The target was a GIY-YIG nuclease family protein from Flexivirga.

Target sequence: MDGTQVWHVRDGELLGDRPDSWVYVWRLPDAADPRANVLYVGTTGMPPALRSWLHLHSKDKELGRLAKRFPKIAVEAADIYAFPVPQALERMEVKHALVHALADAGLLAPEYVGPPLEGTAHASEAVASYVLEVVAALE

Starting nanobody: QLQLVESGGGLVQAGGSLRLSCTASGSTYFMGWFRQGPGKEREFVAYIFRRGLFLYYADSVKGRFTISRDNAKNTLYLQMNSLKSEDTAVYYCAADSFSSGRRYRVWGKGTRVTVSS

All structures were computed, and every effect came from comparing predicted interfaces rather than from measurement.

The first mutant, F54R+L55T+R103N (numbered sequentially along the chain), was predicted to underperform the starting design. It made two hydrophobic residues around CDR2 polar and removed a charge from CDR3. Neither binder could be placed reliably on the target, so contacts offered no explanation.

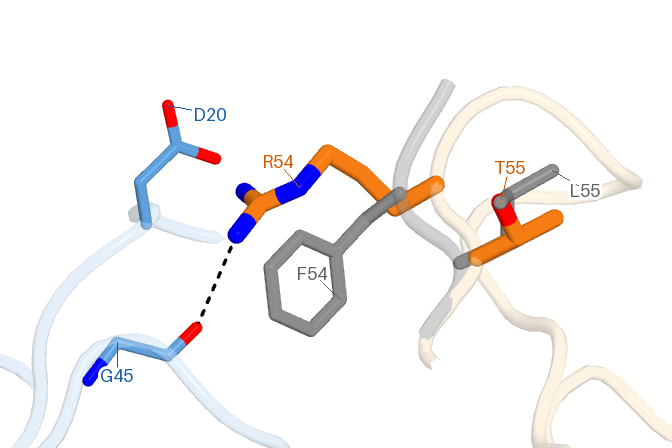
F54R and L55T near target Asp20 and Gly45, with the old binder laid onto the new pose, old side chains gray, new ones orange and target residues blue. These views use one predicted model apiece and draw its polar contacts as dashes; the discussion ignores those that don't recur across predictions.

For G52R, binding was expected to fall relative to the starting design. A flexible CDR2 glycine became a long, charged residue, but the binder still had no settled position from which to read a cause.

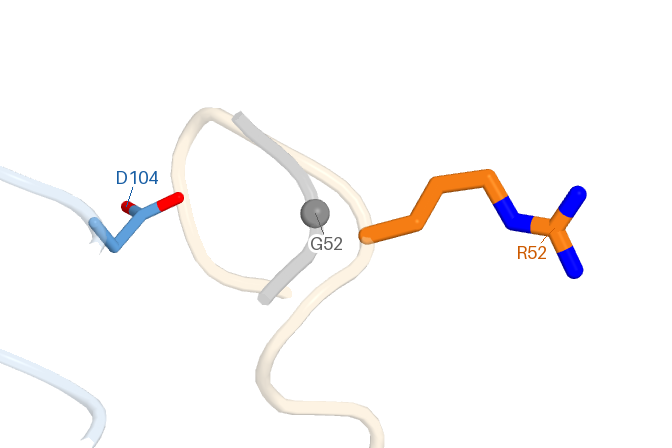
G52R with target Asp104.

The R50S mutant had far stronger predicted binding than the starting design and became the best design so far. The binder now took a defined position, with the backbone of Ser50 hydrogen-bonded to Asp104 on a target helix. Removing the long arginine may have let CDR2 settle against that helix.

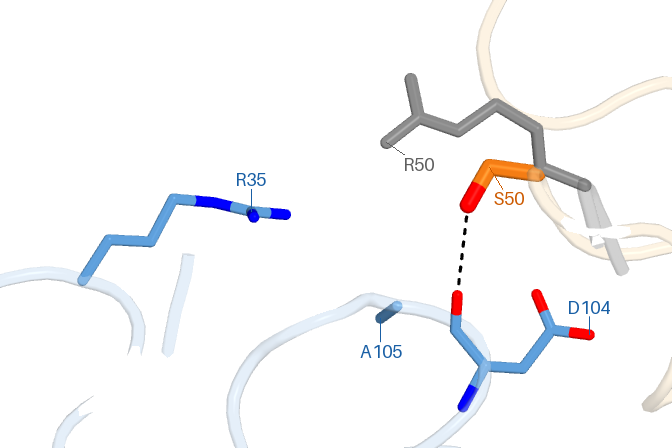
R50S with target Arg35, Asp104 and Ala105.

L53Y, added to the R50S design, was expected to lower affinity sharply. Binder Leu53 had made a backbone hydrogen bond to target Asp104, whereas the mutant had no reliable placement. The larger ring perhaps did not fit the loop as it was then arranged.

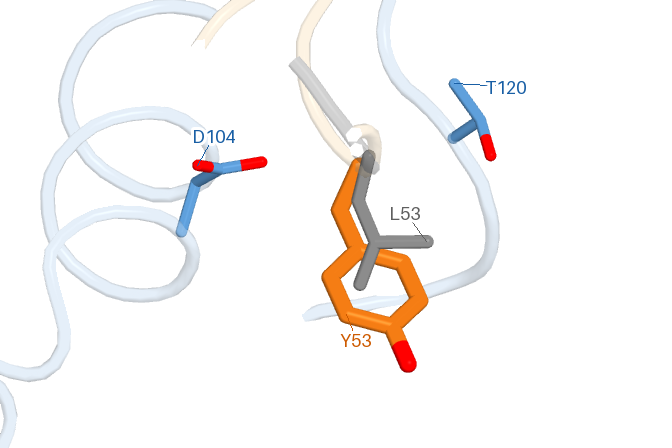
L53Y with target Asp104 and Thr120.

For F49G+S50R+L53Y, the computed outcome was about flat, and the R50S design was retained. The binder shifted, losing the packing of Phe49 against target Ala101, Leu132 and Val135. Its Tyr53 lay against target His100, Ala103, Asp104 and Leu117, and its Tyr29 gained a hydrogen bond to target Arg35. Tyrosine was thus tolerated at position 53 in this setting, possibly because Gly49 let the loop reposition.

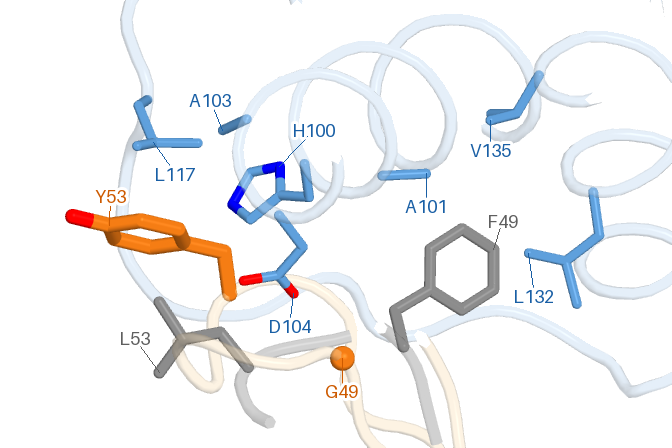
L53Y and F49G with target residues including His100, Asp104, Leu117 and Leu132.

Carrying R51G, the binder was greatly impaired in modelled binding relative to the best design so far. Its Arg51 had rested against target Asp104 and hydrogen-bonded to the backbone of Ala103. With glycine there was no dependable placement, suggesting that this version of the loop relied on the arginine as an anchor.

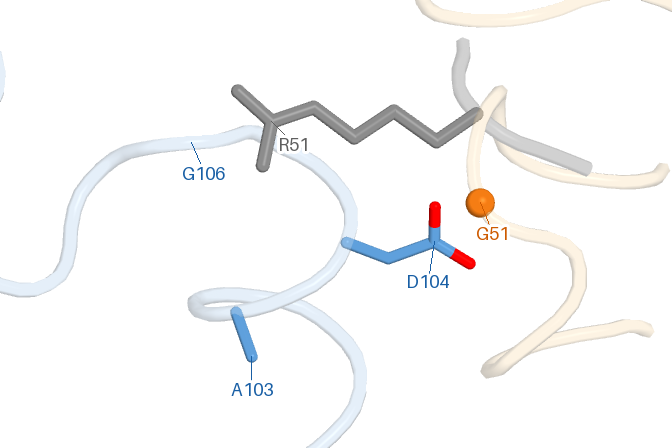
R51G with target Ala103, Asp104 and Gly106.

The F98I mutant was predicted to underperform the best design so far by a wide margin. Phe98, in CDR3, had covered target Leu132, Ala136 and Glu139, and with isoleucine the binder's position became uncertain. A smaller, branched side chain probably could not span that stretch of the target.

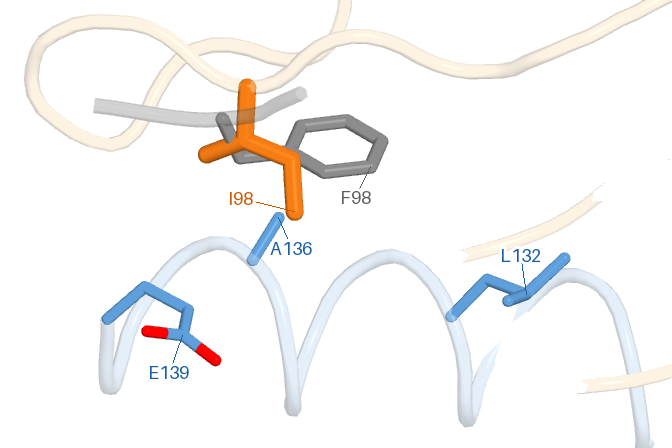
F98I with target Leu132, Ala136 and Glu139.

For R51K, binding was expected to fall steeply. Binder Lys51 kept the positive charge and the contacts with target Asp104, but lost the hydrogen bond to the Ala103 backbone. Binder Tyr56 also left target Glu125. Charge alone apparently could not replace arginine's hydrogen-bonding group in this loop.

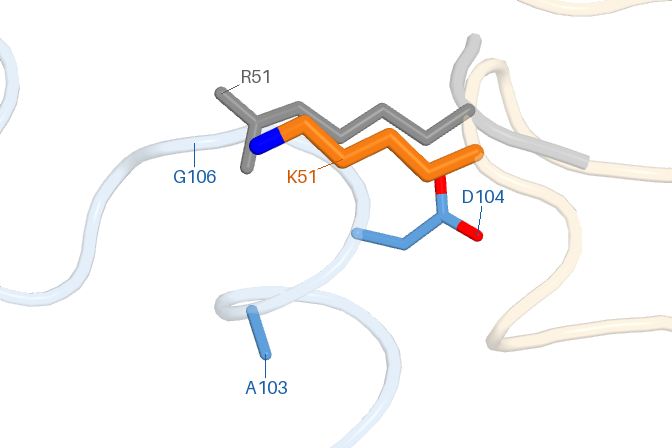
R51K with target Ala103, Asp104 and Gly106.

The F49G+S50Y+R51G mutant had stronger predicted binding than the R50S design and replaced it as the best design so far. The side-chain contacts of binder Phe49 and Arg51 disappeared, Gly51 kept a backbone hydrogen bond to target Asp104, and Tyr50 only grazed that residue. In CDR1, Tyr29 gained contacts with target Arg35 and Ala105, and Phe30 with Asp104. Removing the Phe49 ring may have brought CDR1 closer and made Arg51 dispensable, though no single mutation could be credited.

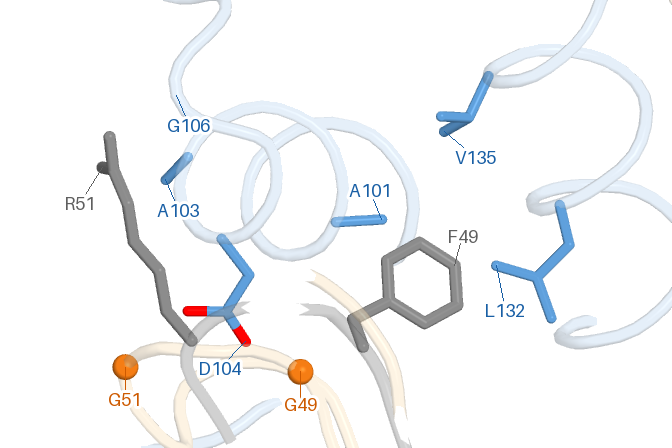
F49G and R51G with target residues including Ala101, Ala103, Asp104 and Leu132.

G49F+G51N+L53R in this new design was expected to lower affinity greatly. Binder Leu53 had nestled against target His100, Asp104 and Leu117 and paired its backbone with Ala121, but the mutant could not be placed with confidence. Added bulk at either glycine or a charge at position 53 could have been responsible.

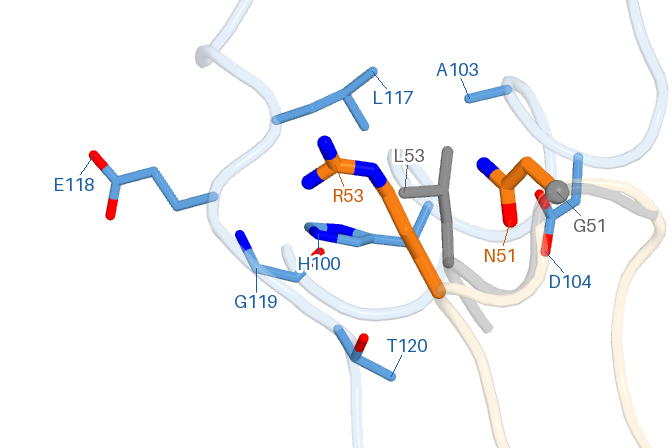
L53R and G51N, laid onto the earlier design's pose, with target residues including His100, Asp104 and Leu117.

For F54L, the computed outcome against the best design so far was strongly negative. Binder Phe54 had sat between two target helices, touching Ala97, His100 and Ala101 on one and Ala128, Val131 and Leu132 on the other. Leucine packed against only Ala97 and Ala101, so hydrophobicity without the ring's reach seemed insufficient.

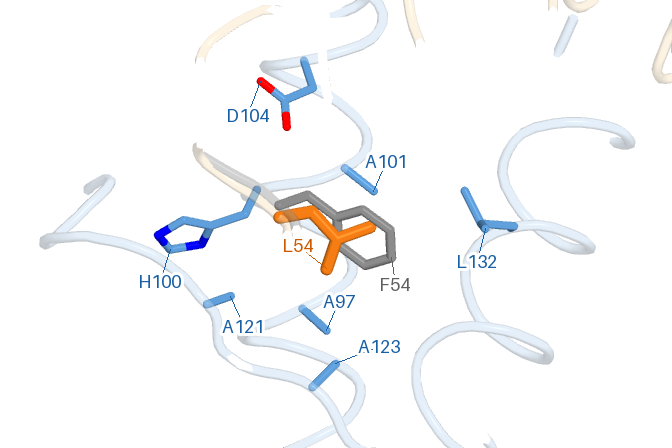
F54L with target residues including Ala97, His100, Ala101 and Leu132.

Carrying L55M, the binder was improved in predicted binding and became the best design so far. Like leucine, Met55 lay against target Thr120 and His122 and paired its backbone with Ala121 and Ala123. Those unchanged contacts did not explain the gain, although the unbranched side chain may have helped neighbouring Tyr56 make its new contact with target Leu132.

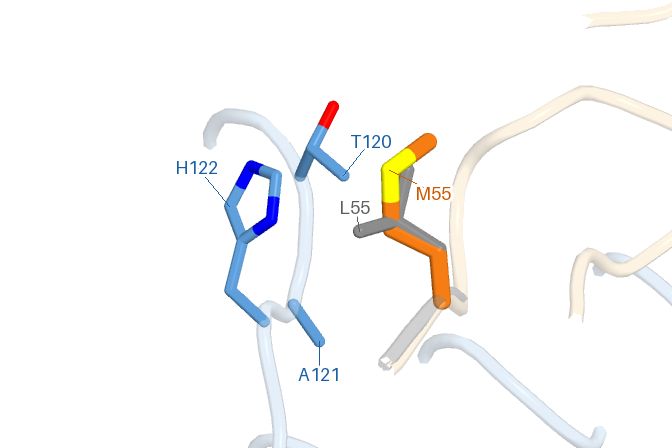
L55M with target Thr120, Ala121 and His122.

Y29H+G101I+R102T was predicted to perform far below the L55M design. Binder His29 still hydrogen-bonded to target Arg35 but no longer packed against it. In CDR3, Thr102 lost a marginal contact, and backbone hydrogen bonds from positions 100 and 101 to target Glu139 and Ala136 disappeared. Replacing the glycine may have distorted that loop, but the three effects could not be separated.

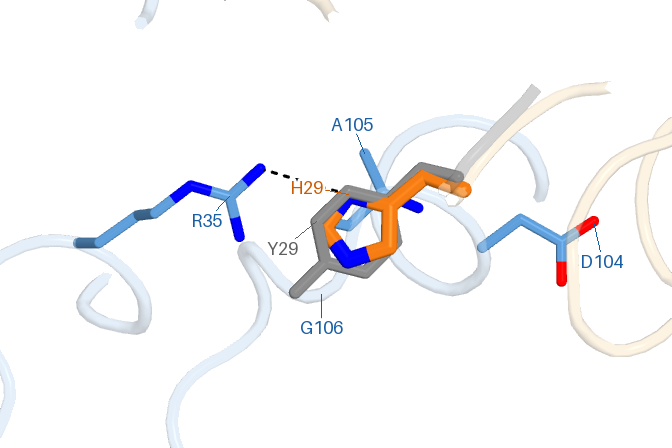
Y29H with target Arg35, Asp104, Ala105 and Gly106.

For F54A, binding was expected to drop far below that of the best design so far. Binder Ala54 kept its backbone hydrogen bond to target Asp104 but packed only against His100, and binder Met55 lost its backbone bond to target Ala123. A methyl group presumably left the groove between the helices mostly empty.

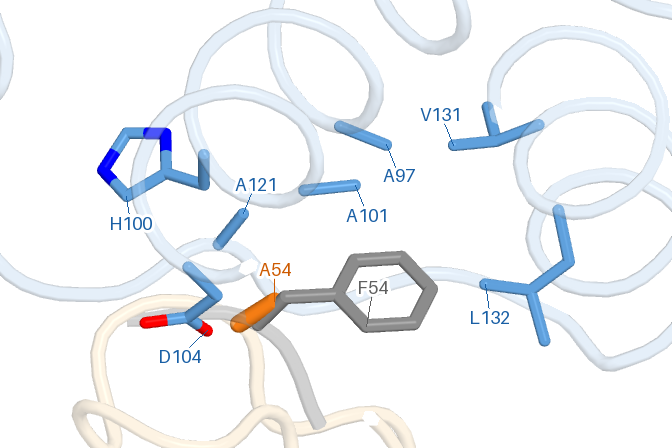
F54A with target residues including His100, Asp104, Val131 and Leu132.

The Y29K+L53Y+F54A mutant had far weaker modelled binding than the best design so far. Binder Lys29 formed a salt bridge with target Glu139 but sat near the like-charged Arg35, while binder Tyr53 kept leucine's contacts and added target Ala103. Ala54 again lost most of the ring's packing, which could have been enough to cause the decline, given its effect alone.

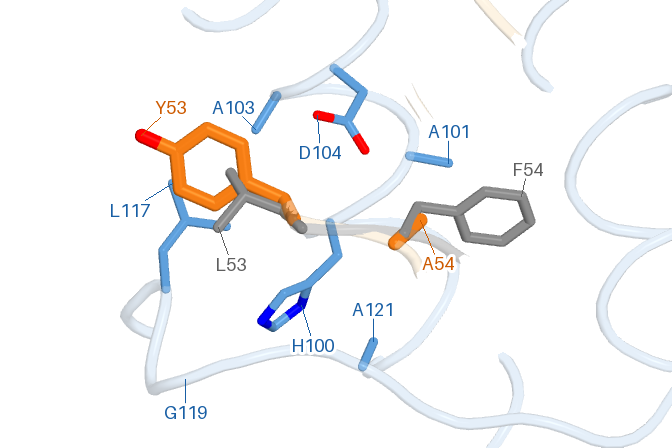
L53Y and F54A with target residues including His100, Ala103, Asp104 and Leu117.

F54Y was expected to reduce affinity severely. Binder Tyr54 hydrogen-bonded to the backbone of target Ala128 but lost Ala97 and Val131, and binder Leu53 and Met55 both lost their backbone bonds to target Ala121. Fitting a hydroxyl into the largely nonpolar groove probably displaced the ring and the adjoining backbone.

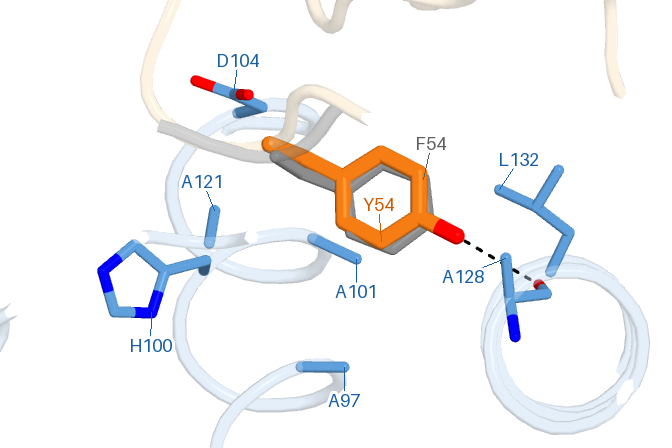
F54Y with target residues including Ala97, Ala121, Ala128 and Leu132.

For G49L, the computed outcome against the best design so far was heavily negative. Binder Gly49 had only brushed target Asp104, yet with leucine no reliable complex emerged. This arrangement of the loop seemed to leave little room for a side chain there.

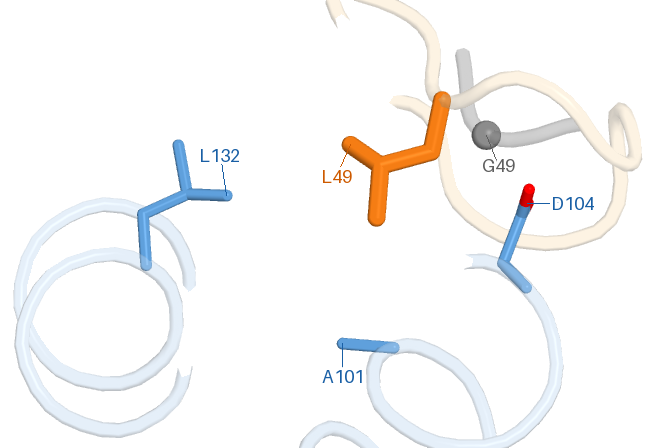
G49L with target Ala101, Asp104 and Leu132.

The best design overall carried F49G+R50Y+R51G+L55M relative to the starting nanobody, and had far stronger predicted binding and a confidently modelled interface.

Final sequence: QLQLVESGGGLVQAGGSLRLSCTASGSTYFMGWFRQGPGKEREFVAYIGYGGLFMYYADSVKGRFTISRDNAKNTLYLQMNSLKSEDTAVYYCAADSFSSGRRYRVWGKGTRVTVSS

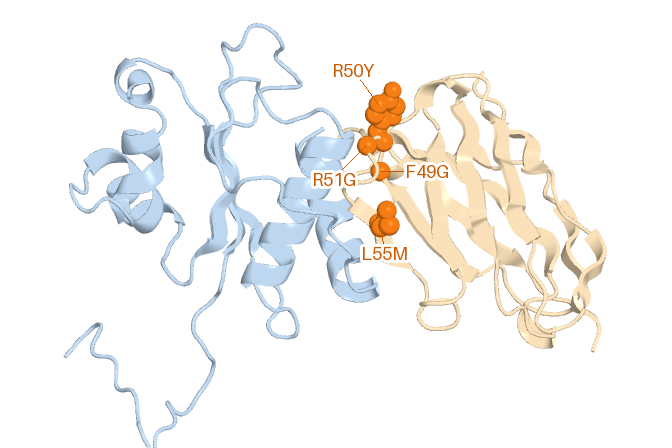
The whole final complex, with the target pale blue, the binder pale orange and side chains that differ from the start as orange spheres.

Overall, the predictions favored a binder that filled the groove between two target helices with Phe54 and offered backbone hydrogen bonds on either side: from positions 51, 53 and 54 to target Asp104, and from 53 and 55 to the target loop at Ala121 and Ala123. Methionine was preferred to leucine at 55, and leucine suited 53, where tyrosine was tolerated only alongside other mutations. Binder aromatics completed the interface, with Tyr29 against target Arg35, and Phe30, Tyr47, Tyr56 and Phe98 around target Leu132.

The predictions also favored glycines at binder positions 49 and 51 together with Tyr50, whereas the loop with Phe49 and Ser50 needed Arg51. They argued against shrinking Phe54 or adding a hydroxyl to it, replacing Phe98 with isoleucine, putting bulk back at position 49 and, less certainly, disturbing the CDR3 backbone around Gly101.